The starting design was an antibody Fv modelled against a helix-turn-helix transcriptional regulator from Eubacteriales, its binding loops resting on a patch of helices and adjoining loops.

Target sequence: MKLTPLRKRRVKAGMSEDLVADYLGITKGSLSMIERGHDNLRLEYAAKLSKLYKCTVDDICRDLGVL

Starting design: VH: QVQLVQSGAEVKKPGASVKVSCKASGYTFTSHSIHWVRQAPGQGLEWMGYIHPSNGNTKYNEKFKGKATMTSDTSASTAYMELSSLRSDDTAVYYCARNLSPTIISAYWGQGTTVTVSS VL: DIVMTQSPSTLSASVGDRVTITCKASQSVYKRLAWYQQKPGKAPKLLISDASNLQSGVPSRFSGSGSGTEFTLTISSLQPDDFATYFCQQYYNSPFTFGQGTKLEIK

Folding the sequences together gives this model.
Amino acid sequence: MKLTPLRKRRVKAGMSEDLVADYLGITKGSLSMIERGHDNLRLEYAAKLSKLYKCTVDDICRDLGVL
Amino acid sequence: QVQLVQSGAEVKKPGASVKVSCKASGYTFTSHSIHWVRQAPGQGLEWMGYIHPSNGNTKYNEKFKGKATMTSDTSASTAYMELSSLRSDDTAVYYCARNLSPTIISAYWGQGTTVTVSS
Amino acid sequence: DIVMTQSPSTLSASVGDRVTITCKASQSVYKRLAWYQQKPGKAPKLLISDASNLQSGVPSRFSGSGSGTEFTLTISSLQPDDFATYFCQQYYNSPFTFGQGTKLEIK
Repeated sequence: MKLTPLRKRRVKAGMSEDLVADYLGITKGSLSMIERGHDNLRLEYAAKLSKLYKCTVDDICRDLGVL
Repeated sequence: QVQLVQSGAEVKKPGASVKVSCKASGYTFTSHSIHWVRQAPGQGLEWMGYIHPSNGNTKYNEKFKGKATMTSDTSASTAYMELSSLRSDDTAVYYCARNLSPTIISAYWGQGTTVTVSS
Repeated sequence: DIVMTQSPSTLSASVGDRVTITCKASQSVYKRLAWYQQKPGKAPKLLISDASNLQSGVPSRFSGSGSGTEFTLTISSLQPDDFATYFCQQYYNSPFTFGQGTKLEIK
């Protein structure tokens, strides 16, 4: 399983896929696809993730390779 | 002020169903999840599941699948939990609670709804 | 499911005492651990999040520590208002399970 920049951020925060998916209100599968860069991340989720991981939305975008 | 106000106590016979309401105020209803927690008489707390009012997505503790159905009405800022095919061991206090952003833990609790199932 | 085990089940103590309640997880939950206080007939009240973060409005005599599988809640100087039942909850993986509770009785 590939440890992408966004997935690494979650792991370093000590958070499971369950916890983050539950916080966003999506499935673990959807979160996995987002973390691997296979799905577009909705702005709403980027904002929530930046608060959860205590980083900026730009950081999330950079993790996904769109900055 | 964030406030969750639940519907009143219910007394039901075995086999009936009950729908508990949880009216939220003091925040944007769709911005946070609503969790349901049960407490049987003299017992501890059991996490039952959640609903995200923004998209209607639910997750249930496997123990309560088929027993509980969680819904919400965003126009009324109200979450609901229906318990079906009631049995005497469904007698408990049922709480709704809103998560503490940016996490899923329960910071704001309703006052609880007592459901008593007796023949 | 992650099993949360609290000890002791019941604790009797006097006003002014230092008390410690322990919560053990069946697998690592990192710091995703909360503590709640519940008084008879009332909803639980969140005291501590992420193992050690004291919630706003909670007296500073409450503190939490631990990570991984073992956590403690400490009340440094017990007050009459602290008579209650205390629960831990892990929120690392669903179902987000609670400990079975510790009833704190004031002598």

All structures and binding outcomes here were computed, not measured. Numbering runs sequentially along each chain. Binder residues are marked VH or VL, and unmarked residues belong to the target.

At the start, target D22 was surrounded by a hydrogen bond from VH Y50, a salt bridge from VH K59 and the ring of VL F96. VH H52, VH N55 and VH N57 hydrogen-bonded to the backbone of G25. VH P102 lay against K51 and L52, and VH I104 against L19 and Y23. VL R32, VL Y92 and VL N93 held the target loop from A13 to S16.

Round 1 tried VH S31D in CDR-H1, and the predicted result was a large loss of binding. The serine had only grazed target K48. With aspartate, the complex could not be placed reliably, leaving no contacts to explain the loss. The starting design remained the template, the best design so far.

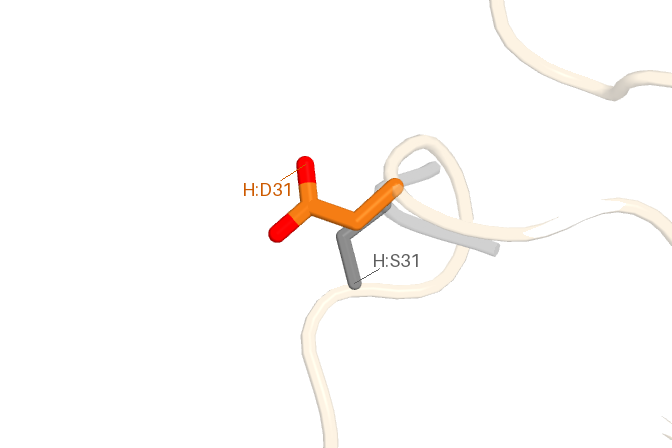
VH S31D laid onto the earlier pose, old side chain gray and new orange, with no target residue (blue in other close-ups) near enough to draw. Here and below, any dashes link polar atoms that lie close in one sampled model; some don't hold up in repeat predictions, and the text doesn't count them.

In round 2, the prediction for VH P102D was, in a word, better. The CDR-H3 proline had rested on K51 and L52. Aspartate gave up L52, kept K51 and formed a salt bridge with K54. Nearby, the VH S101 backbone gained a hydrogen bond to Y23, and VH I104 settled against D22. An acid probably suited this lysine-rich edge, though removing the rigid proline may also have helped the loop adjust. This variant became the template.

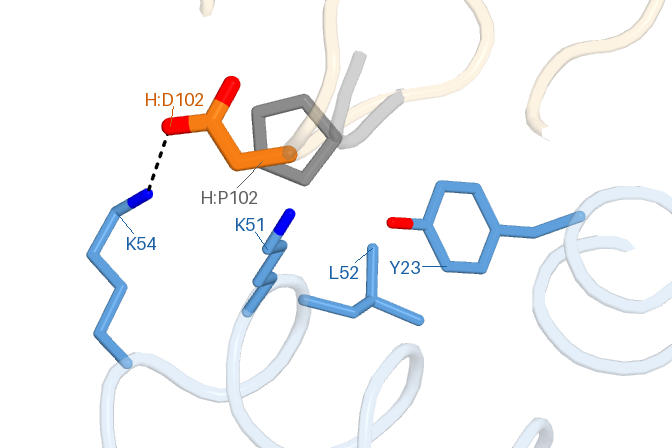
VH P102D with target Y23, K51, L52 and K54.

In round 3, the VH T103N variant's computed affinity was on par with the template. Threonine and asparagine both merely brushed Y23 and L52, suggesting that neither small polar side chain contributed much. The replacement was not kept.

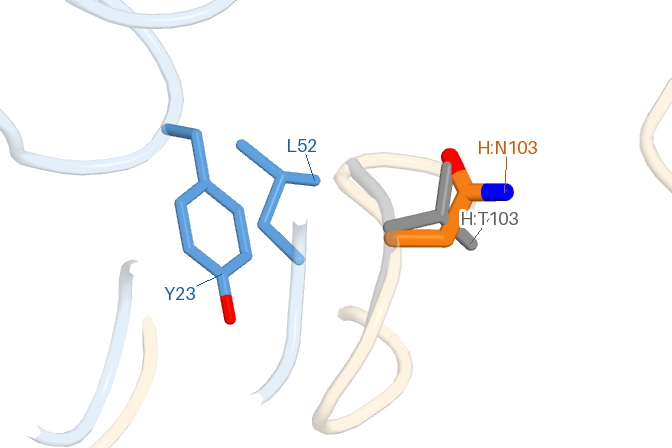
VH T103N with target Y23 and L52.

Computationally, the binder carrying VH D102Q in round 4 bound less well than the template. Glutamine still leaned on K51, but a neutral amide could not preserve the salt bridge to K54. This pointed to charge as part of aspartate's advantage over both glutamine and proline. VH D102 stayed.

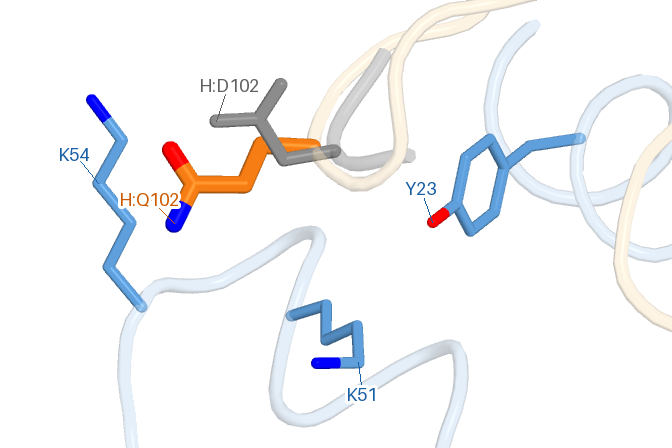
VH D102Q with target Y23, K51 and K54.

With VH N99S in round 5, the binder was predicted to bind far less strongly. This CDR-H3 asparagine had made only marginal contact with Y23, and the serine variant yielded no trustworthy binding geometry. Asparagine may have supported the loop's shape, but the target contacts did not explain the effect. The template was unchanged.

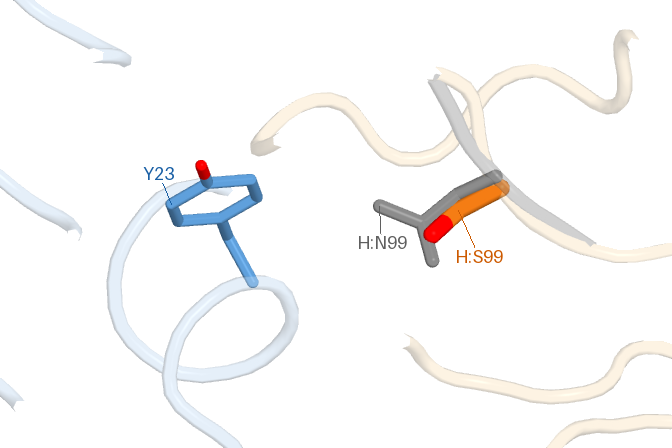
VH N99S laid onto the earlier pose, with target Y23.

Introducing VL R32L in round 6 sharply lowered the modelled affinity. The CDR-L1 arginine had hydrogen-bonded to the backbone of A13 and G14 while lying against L19; leucine only touched M15. VH H52 also lost its bond to the G25 backbone, and a new salt bridge from VL D50 to K54 did not compensate. The target loop seemed to need a long hydrogen-bond donor, a role leucine could not fill. Arginine was retained.

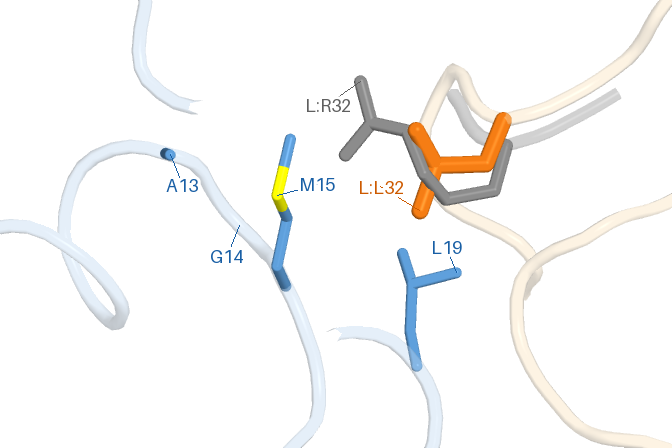
VL R32L with target A13, G14, M15 and L19.

When the binder took on VH S101D in round 7, the predicted result was improved binding. Both residues bonded to Y23 through their own backbone, so the direct contact was unchanged. Across the interface, VL Y30 came to rest on G14 and VL R32 on M15. Negative charge near K51, or a small shift in how the Fv sat, could have accounted for the gain. The replacement joined VH D102 in the template.

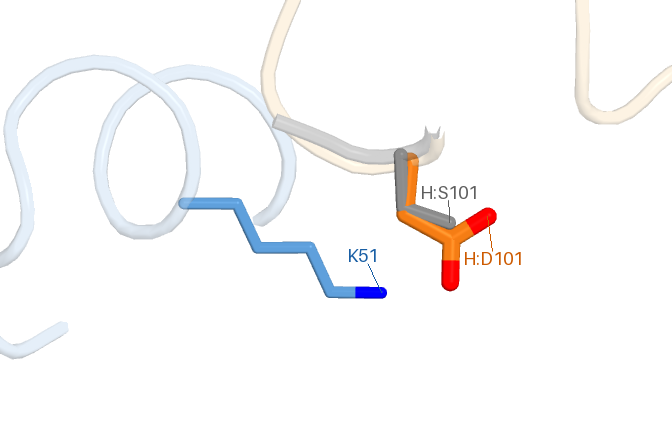
VH S101D with target K51.

Round 8 repeated VH S31D on the updated template, and the one-word prediction was worse. This time the complex could be modelled, and the aspartate's backbone hydrogen-bonded to K48, which serine had scarcely reached. That added bond did not explain the decline, but aspartate had now been disfavored here in two backgrounds. Serine stayed.

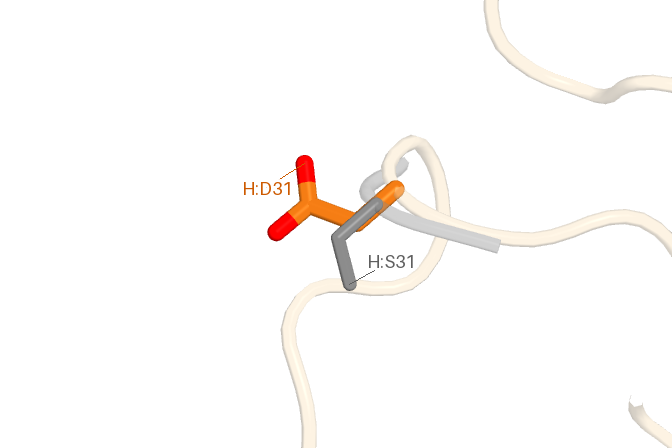
VH S31D, with no target residue close enough to draw.

In round 9, the VH D101Q variant's affinity declined in silico relative to the template. Glutamine kept the backbone bond to Y23 and added contact with K51, while VL Y30 came away from G14. Since aspartate had outperformed both neutral residues, its charge plausibly mattered more than extra packing against the lysine. VH D101 was kept.

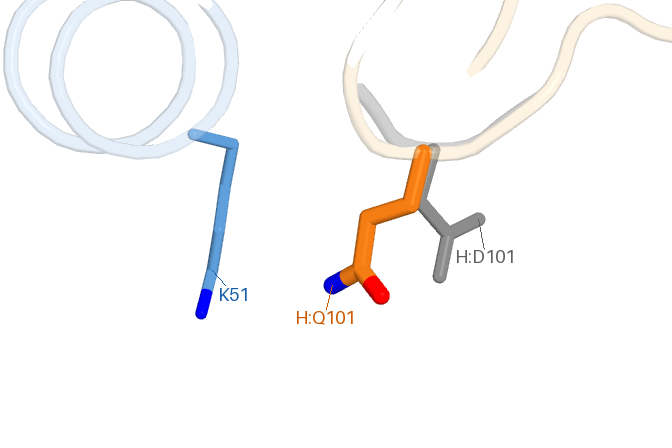
VH D101Q with target K51.

The binder carrying VL D50L in round 10 was computed to bind far less well than the template. The CDR-L2 aspartate had only skimmed K54, and leucine found no lasting target contact. Elsewhere, VH I104 left L19, VL Y30 left G14, and VL R32 lost its bond to the G14 backbone. The aspartate may have helped position its neighbors, including that arginine, in a way a nonpolar residue could not. The replacement was dropped.

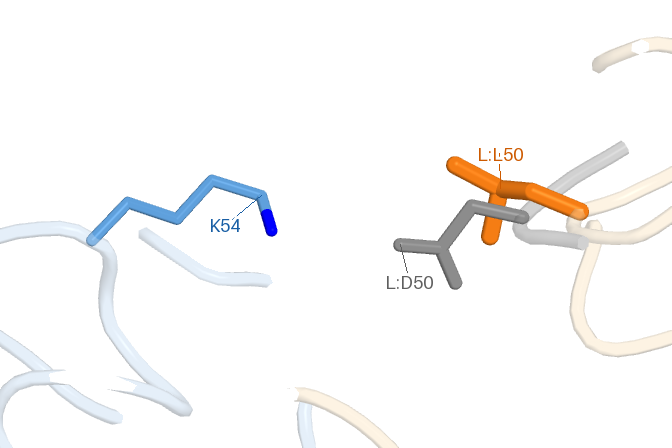
VL D50L with target K54.

With VH S31R in round 11, the binder was expected to bind about as strongly as the template. Arginine, like serine, made only glancing contact with K48. Tolerance of so large a residue suggested that aspartate's earlier penalty had more to do with charge than size. The template kept serine.

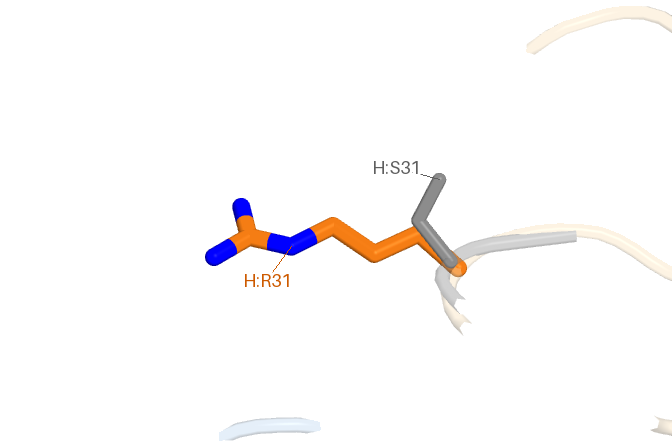
VH S31R, with no target residue close enough to draw.

Introducing VL F96Y in round 12 greatly raised the predicted affinity. The CDR-L3 phenylalanine had packed against D22; tyrosine preserved that packing and added a hydrogen bond to the same residue. The hydroxyl was the likely source of the gain, supplying another donor to an acid already held by VH Y50 and VH K59. A carboxylate that loses water on binding generally benefits from such partners. VL Y96 entered the template.

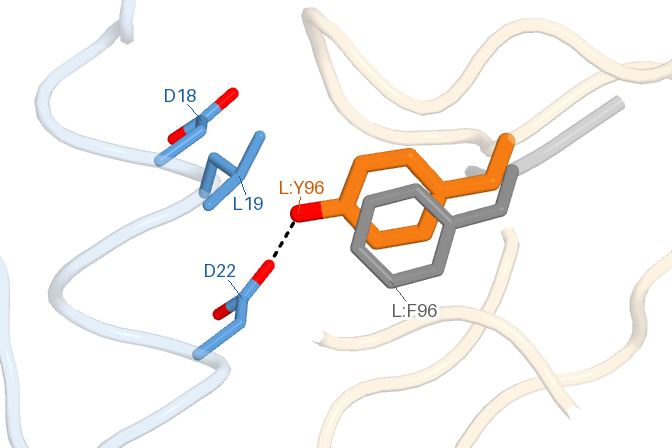
VL F96Y with target D18, L19 and D22.

When the binder took on VL S94G in round 13, the modelled result was essentially no change in binding. This CDR-L3 position hydrogen-bonded to D18 through its backbone, and glycine did the same, which was presumably why the side chain was dispensable. The replacement was not carried forward.

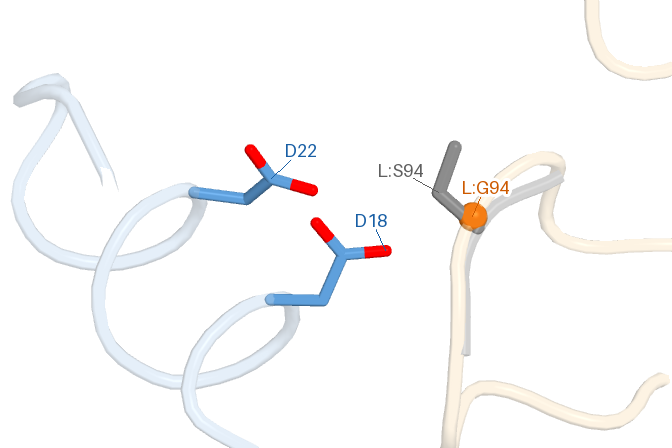
VL S94G with target D18 and D22.

For VL N93K in round 14, the prediction could be summed up as neutral. Asparagine's hydrogen bond to S16 disappeared, and lysine only brushed S16 and D18. VL S94 gained packing against D18, while VH K59 lost a salt bridge to it. These changes may have offset one another, or each may have mattered little. Asparagine remained.

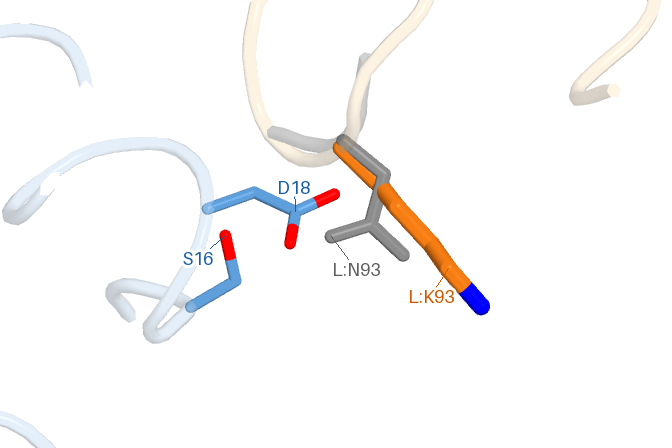
VL N93K with target S16 and D18.

In round 15, the VH I104H variant's computed affinity fell far below the template's. Isoleucine had rested against D22. Histidine contacted L19, D22 and Y23 and hydrogen-bonded to the backbone of L19 and Y23, while VL S94 gained a bond to D18. However, the VH S31 backbone lost a bond to K48, VH D102 came off K51, and VL R32 lost its bond to the G14 backbone. The polar ring may have won its local contacts by unsettling the wider interface. Isoleucine was retained.

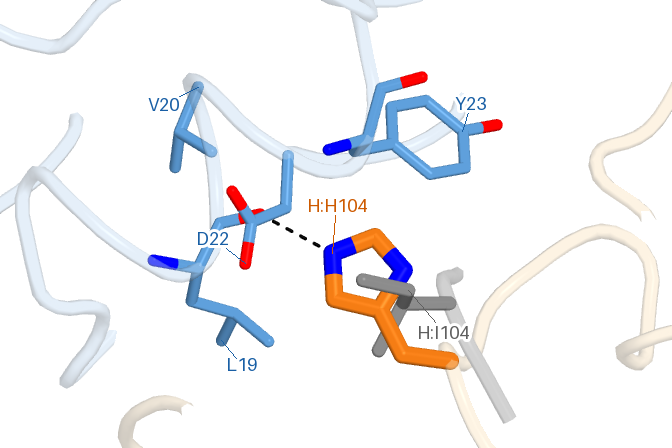
VH I104H with target L19, V20, D22 and Y23.

The best design overall was the template from round 12, carrying VH S101D, VH P102D and VL F96Y. It was predicted to bind far better than the start, with a confidently modelled interface.

Final design: VH: QVQLVQSGAEVKKPGASVKVSCKASGYTFTSHSIHWVRQAPGQGLEWMGYIHPSNGNTKYNEKFKGKATMTSDTSASTAYMELSSLRSDDTAVYYCARNLDDTIISAYWGQGTTVTVSS VL: DIVMTQSPSTLSASVGDRVTITCKASQSVYKRLAWYQQKPGKAPKLLISDASNLQSGVPSRFSGSGSGTEFTLTISSLQPDDFATYFCQQYYNSPYTFGQGTKLEIK

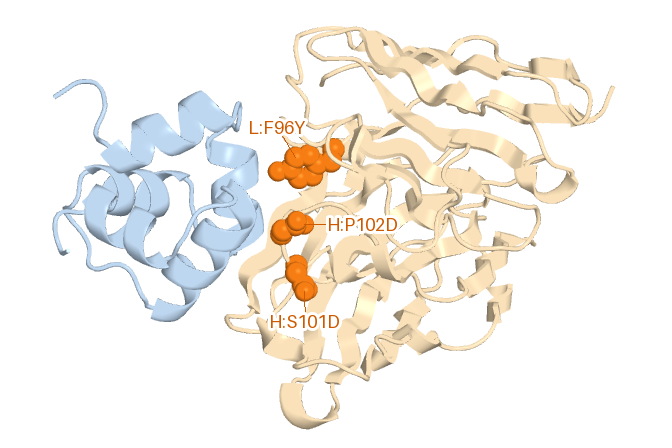
The final complex, target pale blue and binder pale orange, with side chains that differ from the start as orange spheres.

Taken together, the predictions favored surrounding target D22 with donors and packing, supplied by VH Y50, VH K59, VL Y96 and the aliphatic VH I104. They favored aspartates at VH 101 and VH 102, near K51 and K54, and arginine at VL 32 to reach the backbone of A13 and G14. The CDR-H2 bonds to the G25 backbone and the contacts of VL Y92 with M15 and S16 also appeared in the final interface, though those binder residues were never replaced.

The predictions argued against aspartate at VH 31, glutamine at VH 101 or VH 102, histidine at VH 104 and leucine at VL 32. They also favored keeping VH N99 and VL D50 despite their faint target contacts. VH T103, VL N93 and VL S94 tolerated the replacements tried. Added contacts alone did not ensure stronger predicted binding: the favored side chains complemented the target's charges and hydrogen-bonding groups while leaving the rest of the interface seated.